Biochemist: An arginine on the target sits between two aspartates, yet draws two more from the antibody. The target is the PCI domain of COP9 signalosome complex subunit 9 from Eremothecium gossypii, and the binder is an Fv.

Target sequence: EVLHAVLDPKAVHFKQFWLSSVDRDESELLEVLCFGNYGDLNAIQSCEEWKDAIESKLRTLTLLGLCEVPSELEYDQAMASCCIPDDVILEQRMVELQAQVHFQLDSVGRRIKVLR

Starting Fv: VH: QVQLQESGPELVKPGASVKISCKASGYDFTSYYMSWVKQSNGKSLEWIGIIRIGEDAANYNQKFKGKATLTVDQASSTAYMQLNSLTSEDSAVYYCVRSPRYSLDFEYWGQGTTLTVSS VL: DIVLTQSPSSIYASLGERVTLTCKASQDVSNYINWFQQKPGKSPKTLIYRTNNLQDGVPSRFSGGGSGQDYSLTISSLEFEDIGIYYCLQDKYYPPTFGGGTRLEIK

Predicted starting complex, target first:
């Protein structure tokens, strides 16, 4: 259930899983997914076989979180926070978030303008 | 040198409420969680709940839902537990316990607050 | 809720003796058993986490073991400072639950 949502690239809401979890390994994963960011990846000590999928999900969730407050986000900040190696990959991940965040990409200025 | 300093002993009447404090020092208060544990008759230990200080979100043992309310004051680095509708069964020593972020591990314990509920 | 049954309820042992305490869970807790020591008049202190991992600062005479539903804490050579009550805790399932404790005293 939770792992299916981790594997689904469009799933970004984990709070309902967190509210119903009674298993410690699942709860620790959900704590990080709901309240953490990419830098907290190593706090998840279970589910080693799924670590790549969890890592990718944390990048997505962290990027979404960076868009919540500022009206403008520098590529360098987003890339450092999410460990994203180049502009093209960052831009591809932003496109995947179009259902959750309205934005404009300034590829020359290397900024993401968050519209709402 | 992590320190958790709990408020002093309480003697209260049945039906009243009490608010126990736990003042934290020696670490970044908002980067950790705080659990509360009840010890009855000097022996029986029960987990009451945990509060996520940075998120102001608490989870409770179902046995203590409605009995206990966990809150924090981030400005004073103090966690609180309010106990309502007190009965003699609430007489116990209550501990605050620091937990790592994202975890239920019991790292450091306060000295305990003795609550006596007596008519 | 998971019930942890600790036995024996009390142990009277001599200095230097090997002492073993047991903790039986009402269902499989997958090695999520922790052990705490509470000395007289003090707060509990963690000794062992995740069945057999010694907490930093805990003397090497303490060790833990077991699996499934059956777990143990062993003190290889009892010392005077080991007097107190020992609790097991499972934290595999919410709510985490404690055993009733084993009181350890010197003969």
């Amino acid at each position: 259930e939770v792992l299916h949502a981790v594997l689904d690239p469009k799933a970004v809401h984990f709070k309902q899983f967190w509210l119903s979890s009674v298993d410690r390994d699942e709860s620790e994963l959900l704590e990080v997914l709901c309240f953490g960011n990419y830098g907290d990846l190593n706090a998840i000590q279970s589910c080693e076989e799924w670590k790549d999928a969890i890592e990718s999900k944390l990048r997505t969730l962290t990027l979404l979180g960076l868009c919540e407050v500022p009206s403008e986000l520098e590529y360098d900040q987003a890339m450092a926070s999410c460990c994203i190696p180049d502009d093209v990959i960052l831009e591809q991940r932003m496109v995947e978030l179009q259902a959750q965040v309205h934005f404009q990409l300034d590829s020359v200025g290397r900024r993401i303008k968050v519209l709402r | 040198q992590v320190q958790l300093q709990e408020s002093g002993p309480e003697l209260v009447k049945p039906g009243a409420s009490v608010k126990i404090s736990c003042k934290a020092s020696g670490y970044d208060f908002t980067s950790y969680y705080m659990s509360w544990v009840k010890q009855s008759n000097g022996k029986s230990l029960e987990w009451i709940g945990i509060i996520r200080i940075g998120e102001d979100a608490a989870n409770y043992n179902q046995k203590f839902k409605g009995k206990a309310t966990l809150t924090v004051d981030q400005a004073s680095s103090t966690a609180y537990m309010q106990l309502n509708s007190l009965t003699s069964e609430d007489s116990a020593v209550y501990y605050c316990v620091r937990s790592p972020r994202y975890s239920l591990d019991f790292e450091y314990w306060g000295q305990g607050t003795t609550l006596t509920v007596s008519s | 809720d998971i019930v942890l049954t600790q036995s024996p309820s009390s142990i009277y042992a001599s200095l230097g003796e090997r002492v073993t305490l047991t903790c039986k869970a009402s269902q499989d807790v997958s090695n999520y058993i922790n052990w705490f020591q509470q000395k007289p008049g003090k707060s509990p202190k963690t000794l062992i986490y995740r069945t057999n991992n010694l907490q930093d600062g805990v003397p090497s005479r303490f060790s833990g073991g077991g699996s499934g539903q059956d777990y143990s804490l062993t003190i290889s050579s009892l010392e005077f400072e080991d007097i107190g009550i020992y609790y097991c805790l499972q934290d595999k399932y919410y709510p985490p639950t404690f055993g009733g404790g084993t009181r350890l005293e010197i003969k």

How do they meet?

Structural biologist: All structures and binding effects here are model predictions, so experiments could disagree. Antibody residues carry H: or L:, numbered sequentially along each chain, and target residues have no prefix. That arginine, Arg24, forms salt bridges with H:Asp105 and L:Asp91. The light chain covers Val22 to Asp25, while the heavy chain meets Trp18, Glu31, Phe35 and their neighbours.

Biochemist: Take H:Ser103Asp/L:Lys92Gln. The serine grazes Arg24 and Glu28. The lysine pairs with Asp23 and Asp25, and its backbone hydrogen-bonds to that of Arg24.

Structural biologist: Predicted affinity falls, and the mutant has no reliable pose. Removing a positive charge and adding a negative one probably suits this acidic surface poorly, but the mutations can't be judged separately.

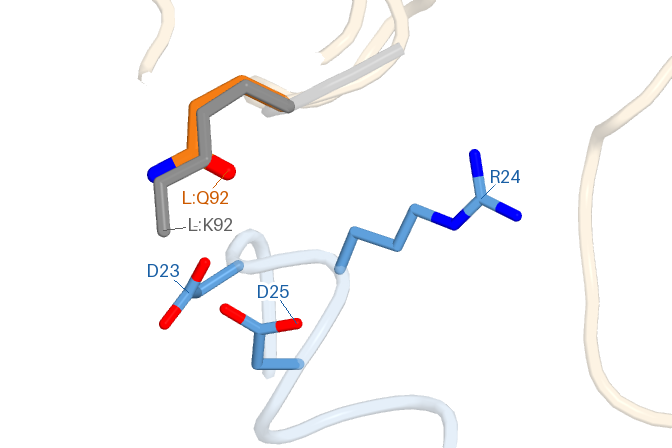
L:Lys92Gln laid onto the earlier pose beside Asp23, Arg24 and Asp25, with the old side chain gray, the new one orange and target residues blue. Throughout, dashed lines are the polar contacts of just the one model drawn; only those that persist from model to model count as bonds in the text.

Biochemist: What about H:Ala57Leu, in CDR-H2? The alanine makes no lasting contact.

Structural biologist: It is predicted to bind better and becomes the template. Leucine rests against Trp18 and Phe35, so the longer nonpolar side chain likely covers aromatic surface that alanine can't reach.

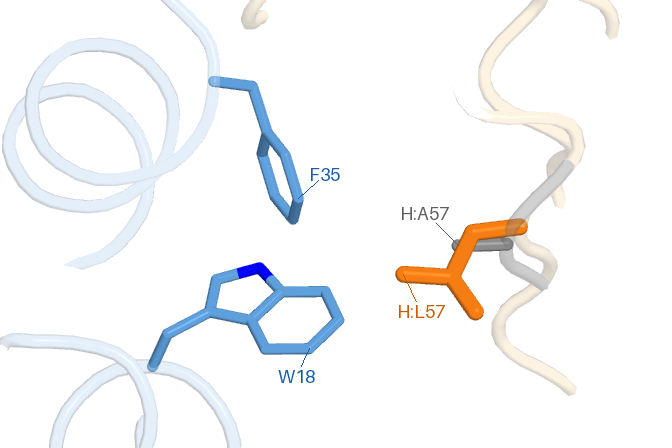
H:Ala57Leu with Trp18 and Phe35.

Biochemist: In CDR-H3, H:Leu104 only brushes Arg24. How does H:Leu104Tyr compare?

Structural biologist: It comes out level in the prediction, so leucine stays. Tyrosine lies against Glu31 and hydrogen-bonds to it. Perhaps the bond only repays the cost of displacing water from that carboxylate.

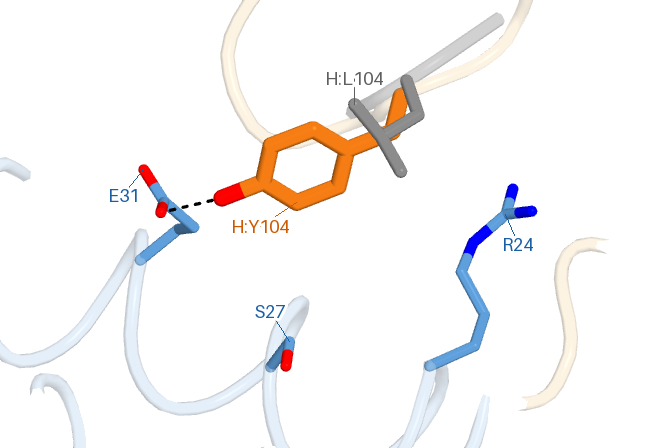
H:Leu104Tyr with Arg24, Ser27 and Glu31.

Biochemist: And L:Tyr32Ser? This CDR-L1 tyrosine lies against Arg24 and Asp25 and hydrogen-bonds to the aspartate.

Structural biologist: Predicted affinity falls sharply, with no dependable pose. Serine keeps a hydroxyl, but presumably lacks both the reach to Asp25 and the broad face that supports Arg24.

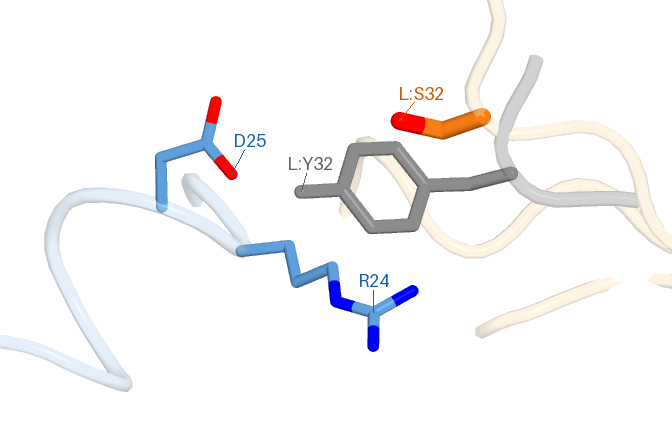
L:Tyr32Ser with Arg24 and Asp25.

Biochemist: Consider H:Glu55Val/H:Tyr102Arg. The glutamate rests on Phe35. The tyrosine contacts Glu31, Val32, Phe35, Gly36, Asp40 and Ala43, with a hydrogen bond to Asp40.

Structural biologist: The predicted effect is strongly negative, and the model can't place the antibody with confidence. A charged side chain may fit the tyrosine's partly nonpolar patch badly, though the valine could contribute too.

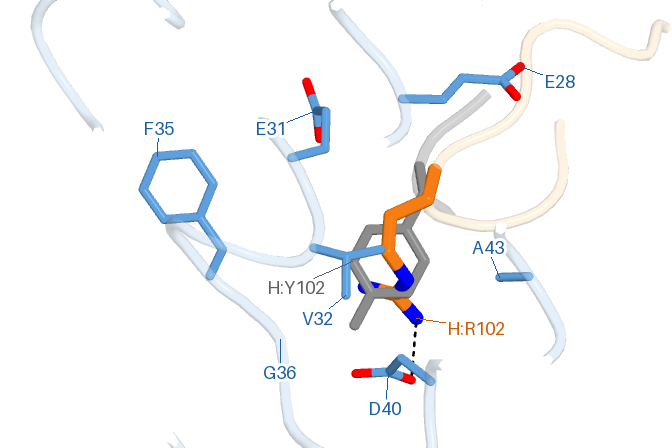
H:Tyr102Arg with Glu31, Val32, Phe35, Asp40 and nearby residues.

Biochemist: What happens with L:Tyr93Ile, in CDR-L3? The tyrosine just skims Val22 and Asp23.

Structural biologist: This mutant comes out ahead in the prediction and is the new template. Isoleucine skims the same residues, so local contacts don't explain the gain. Elsewhere, H:Arg101 regains a hydrogen bond to the Phe35 backbone that the starting design also has.

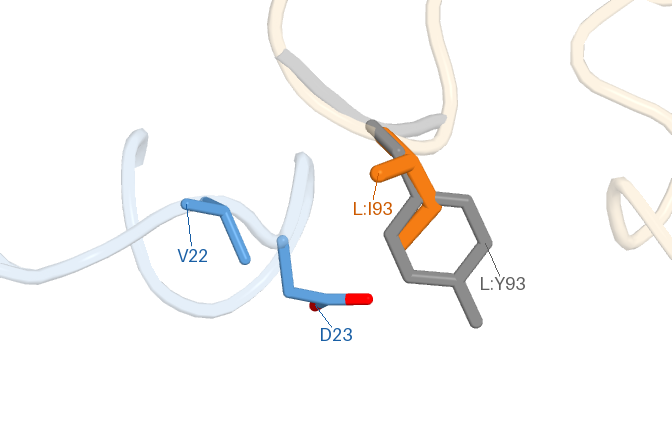
L:Tyr93Ile with Val22 and Asp23.

Biochemist: On this template, H:Leu104 has no stable contact. What does H:Leu104Tyr do here?

Structural biologist: Predicted affinity again holds steady, and the template is unchanged. Tyrosine makes the same contact and hydrogen bond with Glu31, and H:Tyr33 now leans on that glutamate too. An added contact need not bring a net gain.

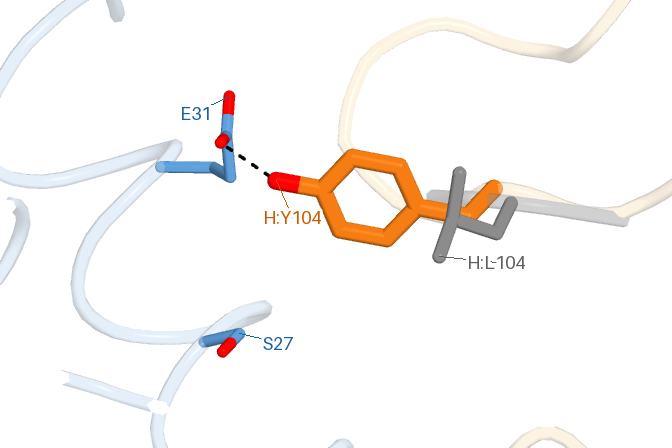
H:Leu104Tyr with Ser27 and Glu31.

Biochemist: How about H:Tyr102Trp, where the tyrosine spans the patch from Glu31 to Ala43 and bonds to Asp40?

Structural biologist: The predicted effect is neutral, so tyrosine remains. Tryptophan covers the same residues without the Asp40 bond, and H:Arg101 loses its bond to Phe35. That suggests aromatic coverage matters more than the hydroxyl.

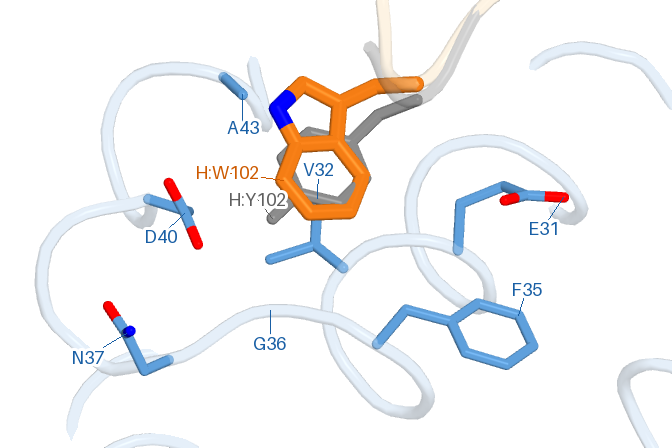
H:Tyr102Trp with Glu31, Val32, Phe35, Asp40 and nearby residues.

Biochemist: Now H:Asn59Asp/L:Tyr94Pro. The asparagine grazes Trp18. The tyrosine sits against Val22, and their backbones share a hydrogen bond.

Structural biologist: The pair is predicted to bind worse. Aspartate still grazes Trp18, while proline only brushes Val22 and Asp23. Proline has no amide hydrogen and constrains the loop, which could explain the missing backbone bond, but the added negative charge may also count.

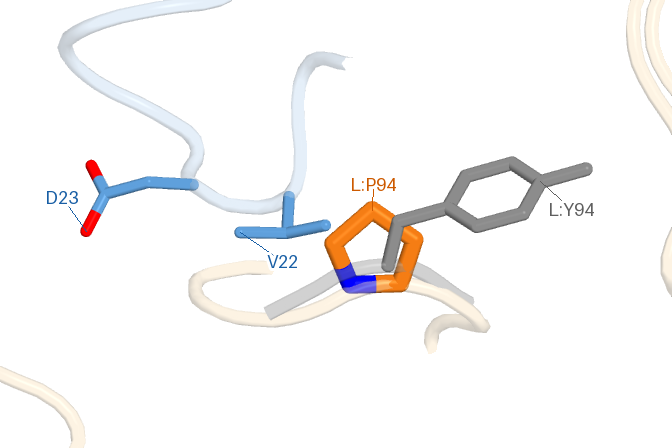
L:Tyr94Pro with Val22 and Asp23.

Biochemist: What about H:Tyr102Arg alone, replacing the ring that lies over Val32, Phe35 and their neighbours?

Structural biologist: It comes out behind in the prediction, and the pose shifts. Arginine leaves that patch to lie on Trp18 and hydrogen-bond to the backbones of Trp18 and Ser21. H:Tyr33 and L:Ile93 gain packing, but H:Arg101 loses its Phe35 bond and L:Arg50 nears the like-charged Arg24. Apparently the ring helps seat the antibody.

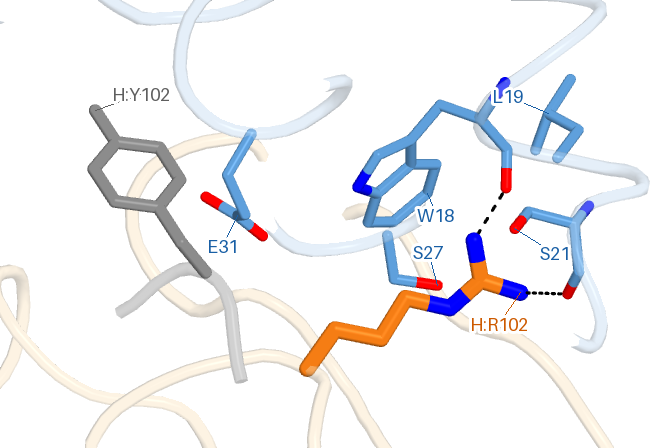
H:Tyr102Arg with Trp18, Ser21 and Glu31, the old binder laid onto the new pose.

Biochemist: And H:Asn59Tyr, at the asparagine that lightly touches Trp18?

Structural biologist: Here the predicted effect is negative. Tyrosine finds no lasting contact. H:Arg52 trades packing on Phe35 for Glu31, H:Ser103 hydrogen-bonds to Arg24, and L:Arg50 again approaches Arg24. The ring may disturb its neighbours while adding nothing itself.

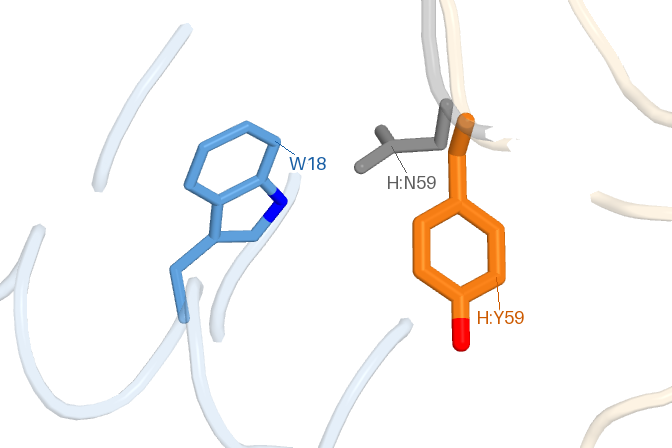
H:Asn59Tyr with Trp18.

Biochemist: L:Ile93 makes only glancing contact with Val22 and Asp23. What does L:Ile93Arg give?

Structural biologist: Predicted affinity is about the same, and isoleucine stays. Arginine merely brushes Val22 and forms no salt bridge with Asp23. Positive charge seems to need a partner in the right position.

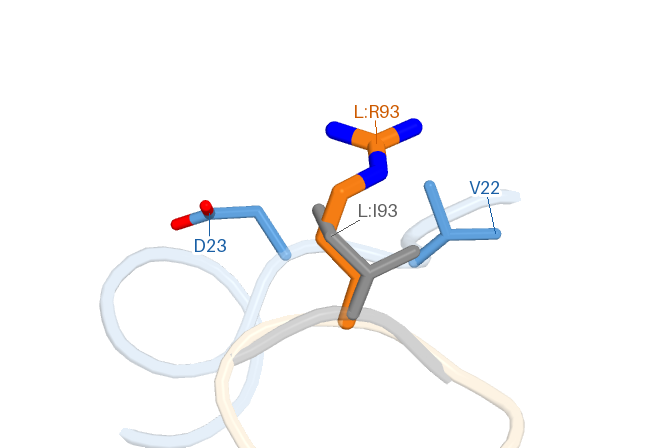
L:Ile93Arg with Val22 and Asp23.

Biochemist: Take H:Tyr33Lys/H:Tyr102Phe. H:Tyr33, in CDR-H1, hydrogen-bonds to Glu31, while H:Tyr102 covers its patch and bonds to Asp40.

Structural biologist: Predicted affinity rises, and both mutations enter the template. Lysine lies along Glu31 and forms a salt bridge with it. Phenylalanine keeps the whole patch without the Asp40 bond, and H:Leu104 settles against Arg24. Charge pairing and a less polar ring are both plausible benefits, but neither mutation appears alone.

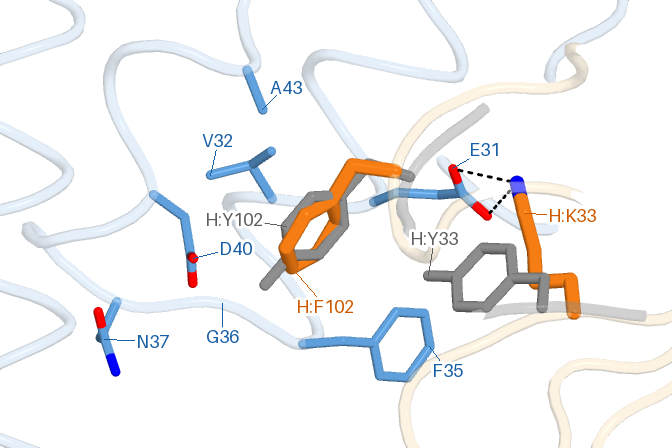
H:Tyr33Lys and H:Tyr102Phe with Glu31, Val32, Phe35, Asp40 and nearby residues.

Biochemist: What about H:Asp105Tyr/L:Tyr32Val? The aspartate pairs with Arg24, and the tyrosine lies against Arg24 and Asp25, bonding to the latter.

Structural biologist: This one is predicted to bind worse. H:Tyr105 makes no stable contact, and valine only grazes Arg24. L:Arg50 gains salt bridges to Asp25 and Glu28, and L:Asp91 a hydrogen bond to Arg24 involving backbone, evidently without compensating. Both mutations strip contacts from Arg24, so either could be responsible.

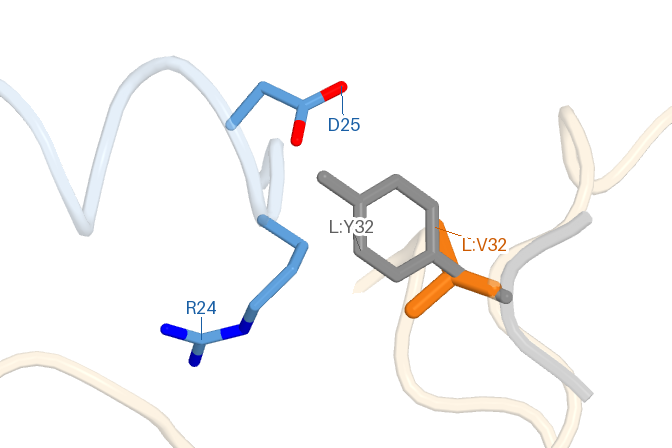
L:Tyr32Val with Arg24 and Asp25.

Biochemist: And H:Phe102Met? The ring touches Glu31, Val32, Phe35, Gly36, Asp40 and Ala43.

Structural biologist: The mutant falls behind the template in the prediction. Methionine keeps only Glu31 and Val32. Being hydrophobic seems insufficient, since a slim, flexible chain doesn't cover this patch as a flat ring does.

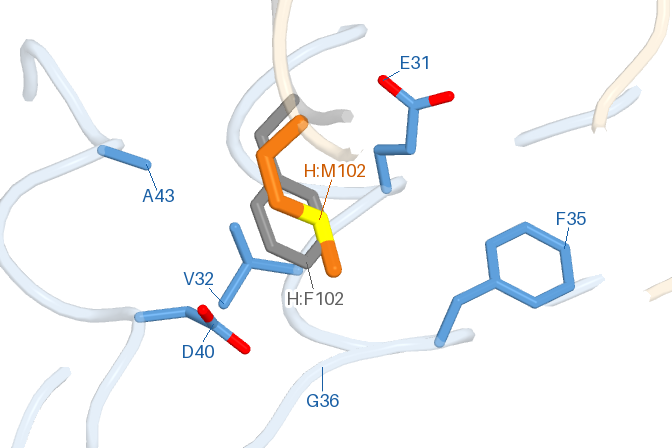
H:Phe102Met with Glu31, Val32, Phe35, Gly36, Asp40 and Ala43.

Biochemist: How does L:Ile93Phe fare, at the isoleucine that skims Val22 and Asp23?

Structural biologist: It is predicted to bind about equally, and isoleucine is kept. Phenylalanine skims the same residues, while H:Leu104 gains a hydrogen bond to Glu28 involving backbone. The position looks tolerant, and why the original tyrosine does less well remains unexplained.

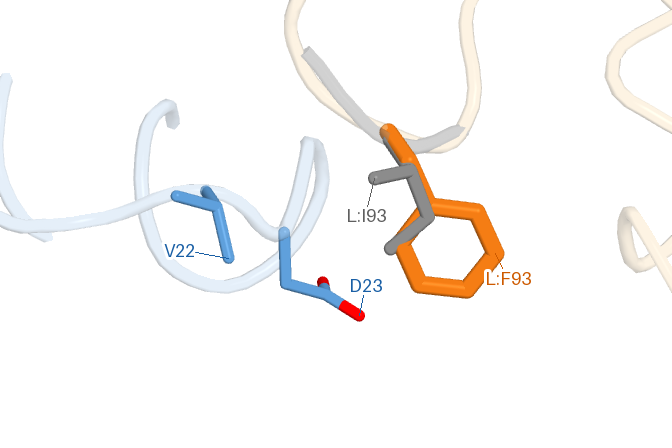
L:Ile93Phe with Val22 and Asp23.

Biochemist: Which design is best overall?

Structural biologist: The one carrying H:Tyr33Lys/H:Ala57Leu/H:Tyr102Phe/L:Tyr93Ile. It is predicted to bind far better than the start, with moderate confidence in the interface.

Final Fv: VH: QVQLQESGPELVKPGASVKISCKASGYDFTSYKMSWVKQSNGKSLEWIGIIRIGEDLANYNQKFKGKATLTVDQASSTAYMQLNSLTSEDSAVYYCVRSPRFSLDFEYWGQGTTLTVSS VL: DIVLTQSPSSIYASLGERVTLTCKASQDVSNYINWFQQKPGKSPKTLIYRTNNLQDGVPSRFSGGGSGQDYSLTISSLEFEDIGIYYCLQDKIYPPTFGGGTRLEIK

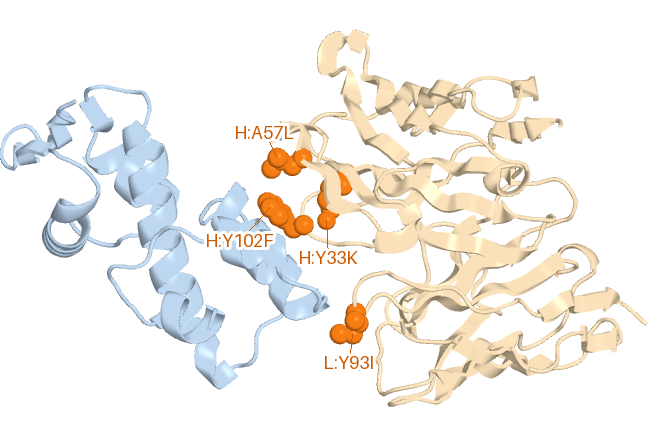
The whole final complex, with the target pale blue, the binder pale orange and side chains that differ from the start as orange spheres.

Biochemist: So what does this target want from a binder?

Structural biologist: The predictions favor an aromatic ring at H:102 over Val32, Phe35 and their neighbours, with no need for a hydroxyl, and a leucine at H:57 reaching Trp18 and Phe35. The best design meets Glu31 with H:Lys33 and H:Arg52, although the lysine's own contribution is unresolved.

Around Arg24, they favor keeping L:Tyr32. They also support keeping H:Asp105 for Arg24, L:Lys92 for Asp23 and Asp25, and L:Tyr94 for its backbone bond to Val22, though that evidence comes from paired mutations.

They argue against small side chains at L:32, arginine or methionine at H:102, and tyrosine at H:59 or L:93. Tyrosine at H:104 and arginine or phenylalanine in place of L:Ile93 are tolerated, but bring no predicted gain.